# Designing a minibinder against Brevundimonas RelE1

The target is the toxin RelE1 from Brevundimonas, or possibly one domain of it. The site is a mostly helical surface with an adjoining strand, where nonpolar side chains lie among charged ones.

Target sequence: MNYRVRLLPPARSDLIRVSNFLAEVSPGAALRAADVLDKALRTLAMFPERAPKNRIGGRDMIVRFGQAGYVIRYRVVGADVIVTRIFHTLEDRSA

Starting minibinder, 92 residues: NNEEEEENEPASPEEHQAALKDAEEIADEILSDPDLFLTASEIAAAVREELKKKHPEASKYLVEFVVKIIMILMAGEIEEFLEKQAEKAAAQ

Folding the sequences together gives this model.
């Protein structure tokens, strides 16, 4: 069963932001990070309930990239995977 | 420094934003055409070609990056387009 992955406006802005941030430092790494995120989103299309529910009723999928990574925050609604936010893992950490 | 290629040079945030906006508009036009029959690869190629025309000074890196980001951002819309296209072909 394949779900359709959709990015809400905040998640679209997040993807652009986290990708552009890396592109300003290492263009090659930015392209590879985009590929890793793409693969993660395709995985959610096949296995949308693989990540556990978070405290706010959605799910957080951790995506490794180098020493850090990304968090894809999403909900499953019918046959859709609704991506609500995308964070760099350092953004999710409180000191 | 010693192996820099023009295609790997970073672009400014303003260049990225402009290219992304144009690429999104190009993709929207392609996906809105009910008479097109394209694969995902052909959609990406069409976006890339039109983006190069609008941004002739853009590095190869910027173009490749923007196309990849747009294909990710619009993956659901692209998948829907491909499904409708296959349904039309099967109905004929």
């Amino acid at each position: 069963m394949n779900y359709r992955v959709r990015l809400l406006p905040p998640a679209r802005s997040d993807l652009i932001r986290v990708s552009n941030f890396l592109a300003e430092v290492s263009p090659g790494a930015a392209l590879r990070a985009a590929d890793v995120l793409d693969k993660a989103l395709r995985t959610l299309a096949m296995f949308p309930e693989r990540a556990p529910k978070n405290r706010i009723g959605g799910r957080d999928m951790i995506v490794r990239f180098g020493q850090a990574g990304y968090v894809i925050r999403y909900r499953v609604v019918g046959a859709d995977v609704i991506v609500t936010r995308i964070f760099h893992t350092l953004e999710d950490r409180s000191a | 420094n010693n192996e820099e290629e023009e295609e790997n040079e970073p672009a400014s945030p303003e260049e990225h934003q402009a290219a992304l906006k144009d690429a999104e508009e190009i993709a929207d036009e392609i996906l809105s055409d009910p008479d097109l029959f394209l694969t995902a690869s052909e959609i990406a190629a069409a976006v890339r070609e039109e983006l190069k025309k609008k941004h002739p000074e853009a590095s190869k890196y910027l173009v490749e990056f923007v196309v990849k980001i747009i294909m990710i951002l619009m993956a659901g819309e692209i998948e829907e387009f491909l499904e409708k296209q296959a349904e039309k072909a099967a109905a004929q």

At the outset, the binder's second helix presents His16, Leu20 and Glu24 to target Asn20, Ile16 and Arg12, respectively. Its fourth helix runs from Tyr61, beside target Pro27, to Glu83, beside target Arg4.

All structures and outcomes here are computed, and none has been confirmed by experiment. Each design makes one substitution in the template, the best binder so far, and is compared with it.

## 1. Valine in place of Ile69

In the Val69 variant, predicted recognition of the target is intact. Ile69, in the fourth helix, only grazes target Ser19 and Ala34, while the shorter valine rests against target Leu15. New salt bridges from binder Glu79 and Glu80 to target Arg4 and Arg6 bring no net gain, and the template keeps isoleucine.

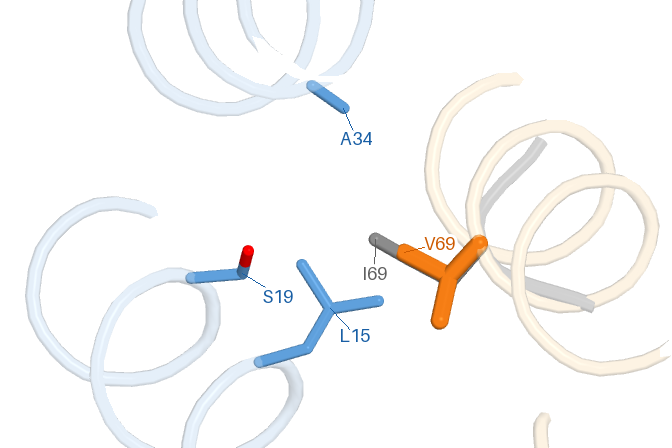
Valine (orange) in place of Ile69 (gray), with target Leu15, Ser19 and Ala34 in blue. Here and below, any dashes link polar atoms that lie close in one sampled model; the description keeps to bonds found in a majority of the models.

## 2. Tyrosine in place of Leu20

The modelled interaction between the target and the Tyr20 variant is essentially unaffected. Tyrosine retains leucine's contact with target Ile16 and adds a hydrogen bond to target Asn20. That bond may be worth little more than the bonds to water it replaces. Leucine stays.

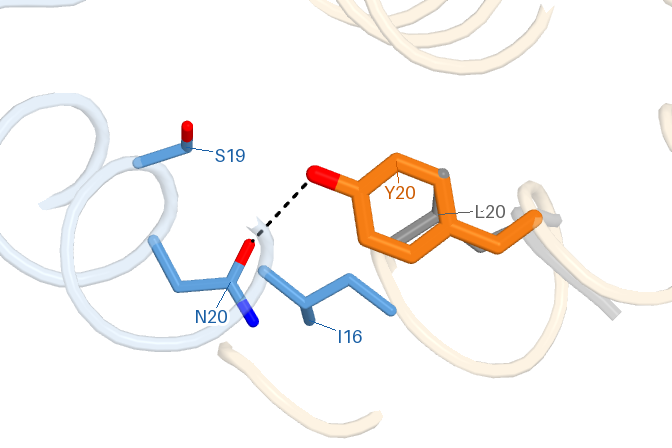
Tyrosine in place of Leu20, with target Ile16, Ser19 and Asn20.

## 3. Isoleucine in place of Glu64

With Ile64, the binder is predicted to bind much as before. Glu64, in the fourth helix, just brushes target Leu31, and isoleucine makes a fuller contact. The nonpolar pairing looks apt but earns nothing, perhaps because it is peripheral, so the template is unchanged.

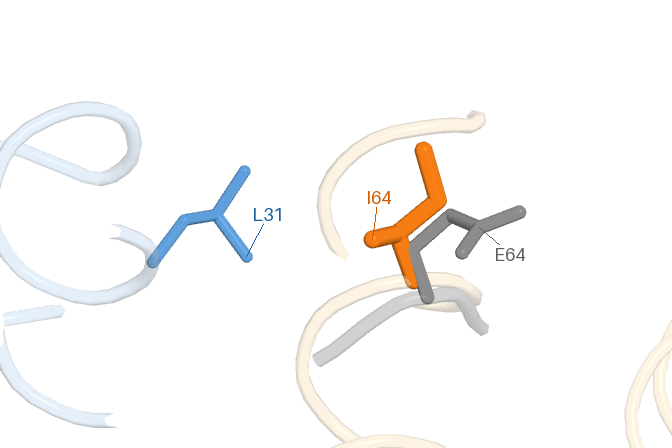
Isoleucine in place of Glu64, with target Leu31.

## 4. Lysine in place of Glu83

Predicted recognition holds up in the Lys83 variant. Reversing the charge removes the salt bridge to target Arg4, and lysine finds no lasting partner. This ion pair, late in the fourth helix, appears dispensable, though Glu83 remains in the template.

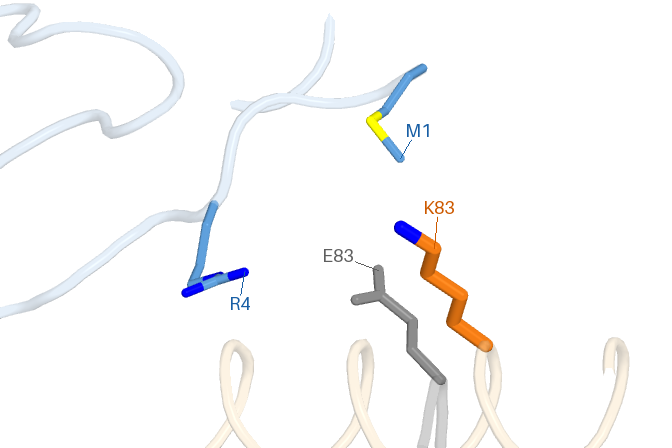
Lysine in place of Glu83, with target Met1 and Arg4.

## 5. Glycine in place of Pro10

The computed interaction is about the same for the Gly10 variant. Pro10, in the binder's N-terminal loop, skims target Ala23 and Glu24. Glycine does likewise and also lies near target Pro27. The proline ring seems to contribute little at this stage, and the substitution is not kept.

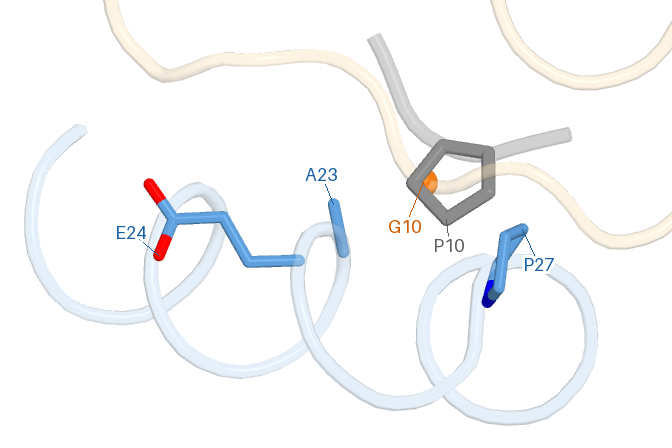
Glycine in place of Pro10, with target Ala23, Glu24 and Pro27.

## 6. Phenylalanine in place of His16

With Phe16, the binder is expected to bind far more avidly. His16 touches and hydrogen-bonds to target Asn20. Phenylalanine gives up the bond but spreads across target Ser19, Asn20 and Ala23. Nearby, binder Ala11 and Tyr61 gain hydrogen bonds to the backbone of target Ala23, and binder Pro13 meets target Glu24.

Small side chains such as serine and alanine leave a shallow surface on a helix, and a nonpolar ring probably covers it at less cost in lost hydration than histidine does. This design becomes the template.

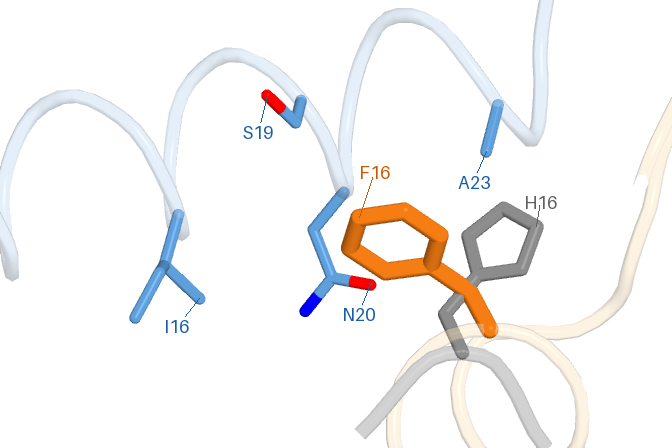
Phenylalanine in place of His16, with target Ile16, Ser19, Asn20 and Ala23.

## 7. Tyrosine in place of Pro10

In the Tyr10 variant, predicted recognition is far poorer. In the template, Pro10 now sits against target Glu24 and Pro27, whereas tyrosine lies against target Ser26 and Pro27. Binder Ala11 and Tyr61 lose their bonds to target Ala23, and Tyr61 leaves target Ala30. Since glycine was tolerated earlier, bulk that displaces the loop is the likelier cause than the missing proline. Pro10 stays.

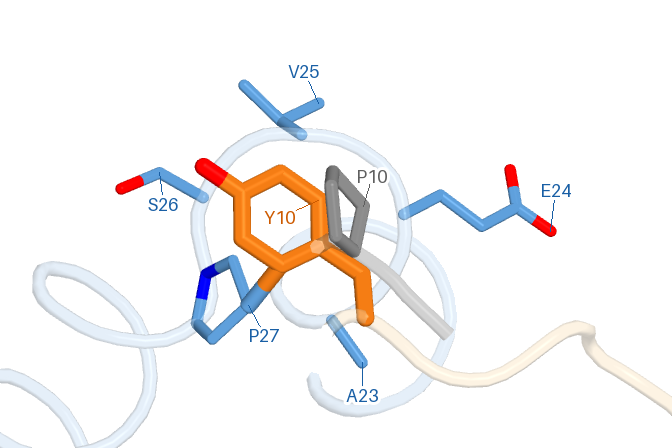
Tyrosine in place of Pro10, with target Ala23 through Pro27.

## 8. Asparagine in place of Ile69

The modelled interaction suffers in the Asn69 variant. Isoleucine's packing against target Ser19 gives way to a hydrogen bond with it. Binder Phe16 shifts from target Ser19 toward Ile16, and binder Glu80 pairs with target Arg4. A single hydrogen bond may not repay burying an amide near target Leu15 and Ala34, and the substitution is dropped.

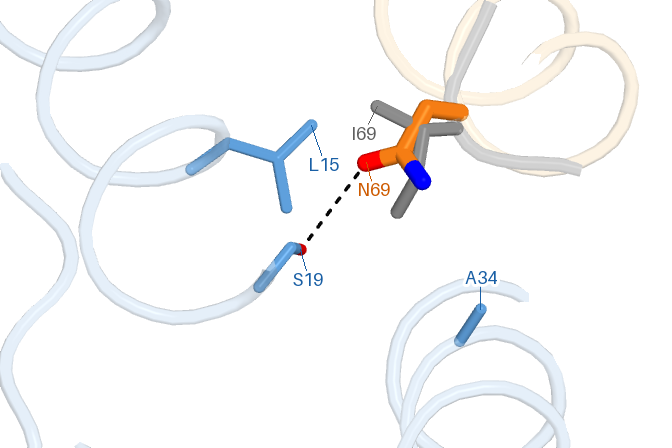
Asparagine in place of Ile69, with target Leu15, Ser19 and Ala34.

## 9. Leucine in place of Asn8

With Leu8, the binder should bind just as before, according to the prediction. Asn8, in the N-terminal loop, has only a glancing contact with target Pro27, and leucine settles against that ring. A small nonpolar contact from a presumably mobile loop seems to add little. The template keeps asparagine.

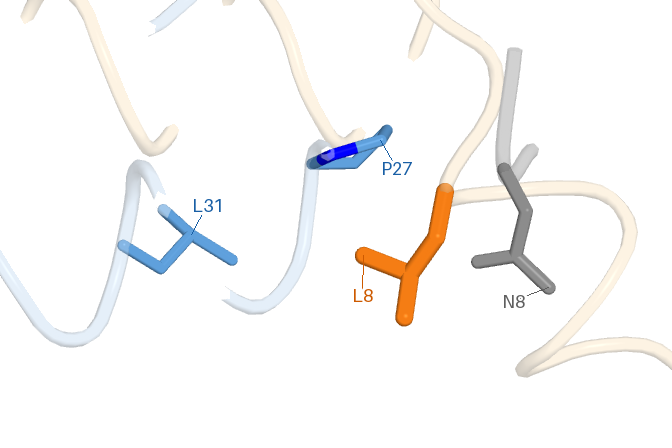
Leucine in place of Asn8, with target Pro27 and Leu31.

## 10. Glutamine in place of Glu79

In the Gln79 variant, predicted recognition is better. Glu79, in the fourth helix, is only loosely in touch with target Arg4, and glutamine has no stable target contact. Binder Glu80 forms a salt bridge with target Arg4, Phe16 moves from target Ser19 toward Ile16, and Tyr61 bonds to the backbone of target Pro27. Binder Ala11 and Pro13 lose their contacts with target Ala23 and Glu24.

Removing a charge from this acidic stretch may help Glu80 engage the arginine. However, the same rearrangement accompanies Asn69, so contacts alone do not explain the gain. This design, carrying Phe16 and Gln79, becomes the template.

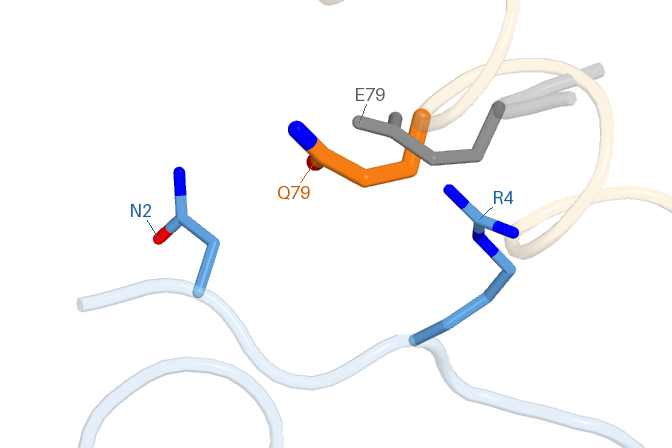
Glutamine in place of Glu79, with target Asn2 and Arg4.

## 11. Valine in place of Ile69

On this template, the computed interaction with the Val69 variant suffers. Isoleucine lightly touches target Leu15, Ser19 and Ala34, and valine again leans on Leu15. The binder's Glu80 salt bridge, Tyr61 hydrogen bond and Phe16 contact with target Ile16 all disappear. Valine was neutral in design 1, so its cost seems to depend on the surrounding arrangement. Isoleucine is retained.

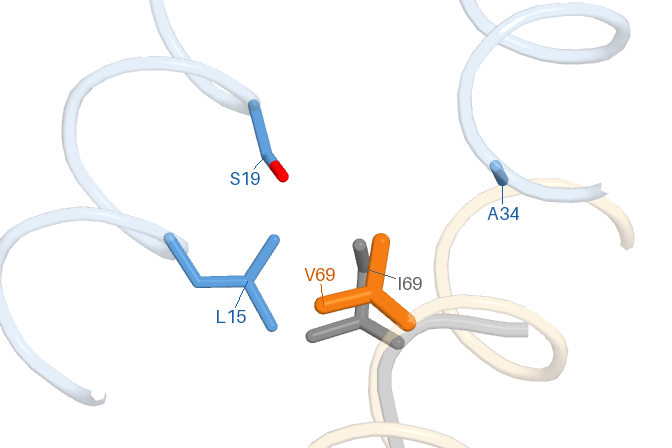
Valine in place of Ile69, with target Leu15, Ser19 and Ala34.

## 12. Histidine in place of Phe65

With His65, the binder is predicted to bind less avidly. Phe65, in the fourth helix, covers target Ser19, Ala23 and Leu31. Histidine exchanges Ala23 for Ala30 and makes no hydrogen bond to the target, while binder Ile72 loses target Ala34. As at position 16, this largely nonpolar surface appears to prefer the less polar ring. Phe65 stays.

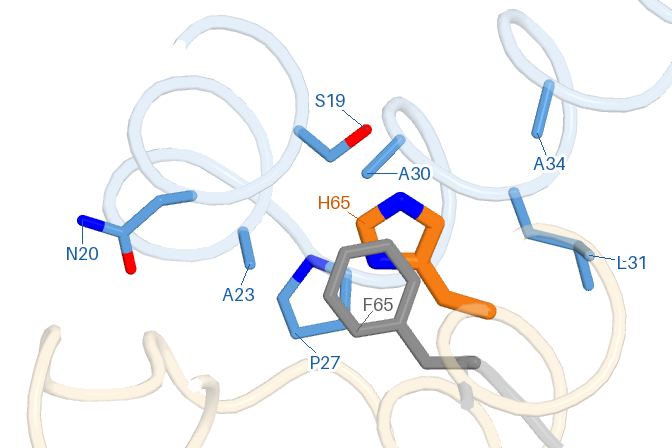
Histidine in place of Phe65, with target residues including Ser19, Ala23, Ala30 and Leu31.

## 13. Histidine in place of Glu24

Predicted recognition is poorer in the His24 variant. Binder Glu24, in the second helix, forms a salt bridge with target Arg12, while histidine makes no persistent contact. Binder Phe16 and Ile72 also slip off target Ile16 and Ala34. Unlike the Glu83 pairing, this one seems to help hold the binder in position, and the template keeps it.

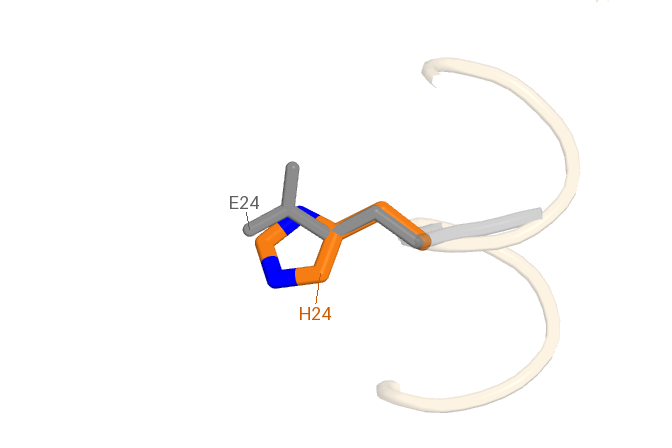
Histidine in place of binder Glu24, with the old binder laid onto the new pose and no target residue close enough to draw.

## 14. Alanine in place of Glu64

The modelled interaction is unaffected overall in the Ala64 variant. Glu64 now lies against target Leu31, as does alanine. Binder Glu7 gains contacts with target Ser26, Gly28 and Arg32, while Tyr61 loses its bond to target Pro27 and its contact with Leu31. Together with design 3, this suggests that position 64 is permissive. The template is unchanged.

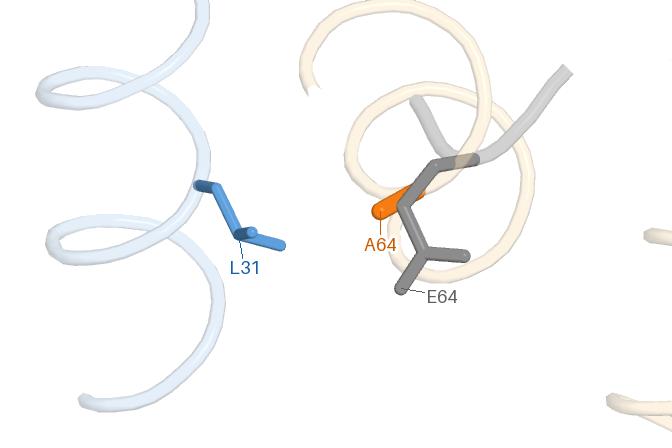
Alanine in place of Glu64, with target Leu31.

## 15. Arginine in place of Asn8

With Arg8, the binder is expected to bind about as well as before. Neither asparagine nor arginine holds a contact with the target here, so the added charge probably faces solvent. Asn8 remains.

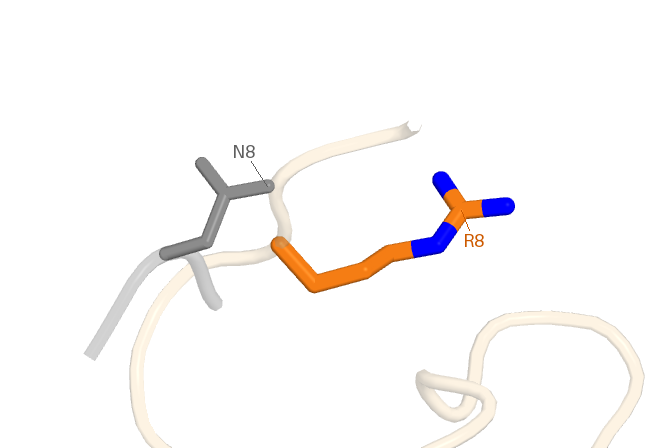
Arginine in place of Asn8, with the old binder laid onto the new pose and no target residue near enough to draw.

## 16. Proline in place of Leu20

In the Pro20 variant, predicted recognition is much poorer. Leucine's contact with target Ile16 vanishes, binder Phe16 loses the same partner, and Tyr61 loses contacts with target Pro27 and Leu31. Proline lacks the backbone NH that a helix relies on, so it probably distorts the second helix as well as uncovering target Ile16. Tyrosine, tolerated earlier, has neither drawback. Leucine is kept.

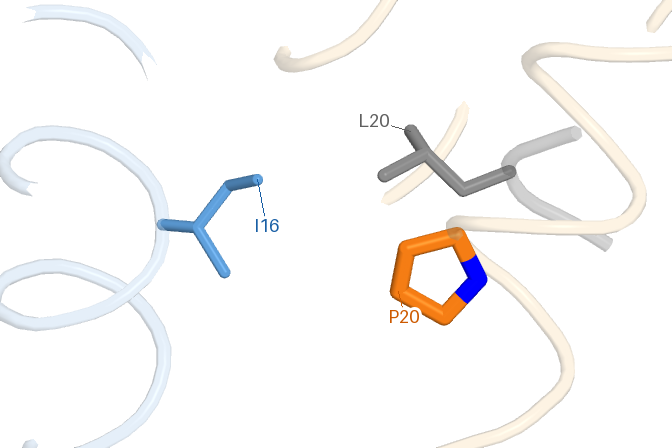
Proline in place of Leu20, with target Ile16.

## 17. Serine in place of Ala75

The computed interaction suffers in the Ser75 variant. Ala75, in the fourth helix, has a faint contact with target Val5, and serine hydrogen-bonds to that residue's backbone. Binder Ile72 loses target Ala34, Phe16 loses target Ile16, and Tyr61 loses its bond to target Pro27. The new bond may draw the helix out of its preferred position, though similar shifts follow other substitutions. Alanine stays.

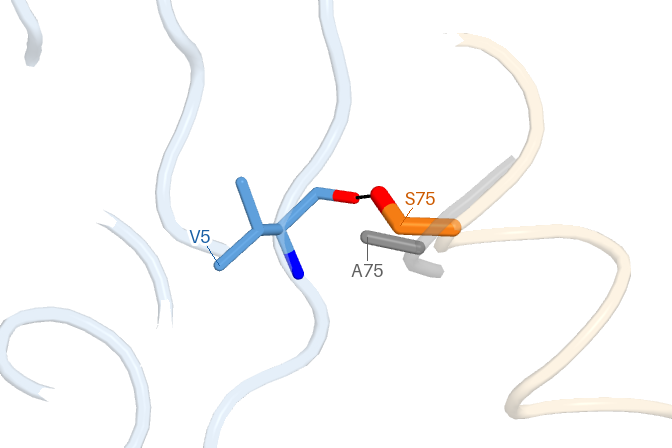
Serine in place of Ala75, with target Val5.

## The final design

The best binder overall is design 10, with phenylalanine in place of His16 and glutamine in place of Glu79. Its interface is modelled with confidence, and its predicted binding is far better than that of the starting design.

Final sequence: NNEEEEENEPASPEEFQAALKDAEEIADEILSDPDLFLTASEIAAAVREELKKKHPEASKYLVEFVVKIIMILMAGEIQEFLEKQAEKAAAQ

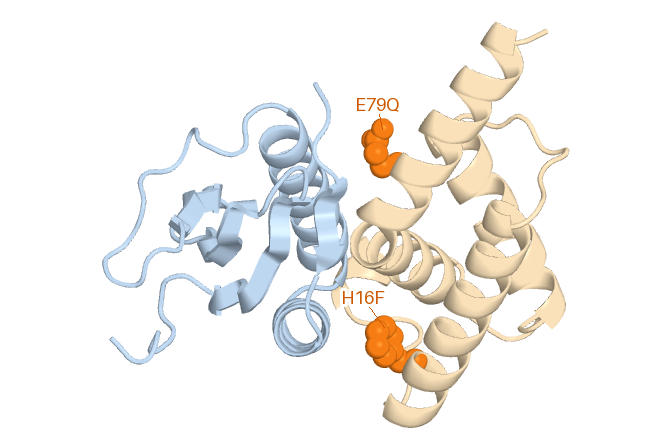
The whole final complex, with the target pale blue, the binder pale orange and the Phe16 and Gln79 side chains as orange spheres.

## What RelE1 wants from a binder

The predictions favor nonpolar cover for the target's helical face. Binder positions 16 and 65 do better with phenylalanine than histidine, covering target Ile16, Ser19, Asn20, Ala23 and Leu31 between them. Position 20 takes leucine or tyrosine against target Ile16, and isoleucine is the safest choice at 69. Binder Tyr61, Lys68, Ile72, Leu73 and Gly76 also carry the modelled interface, but no substitution tests them.

Among charged positions, the predictions favor binder Glu24 opposite target Arg12, and neutral glutamine at 79, with Glu80 facing target Arg4. Positions 8, 64 and 83 tolerate the substitutions tried.

They disfavor proline at 20, a bulky ring at 10, and polar replacements at 69 and 75, even when these add a hydrogen bond to the target.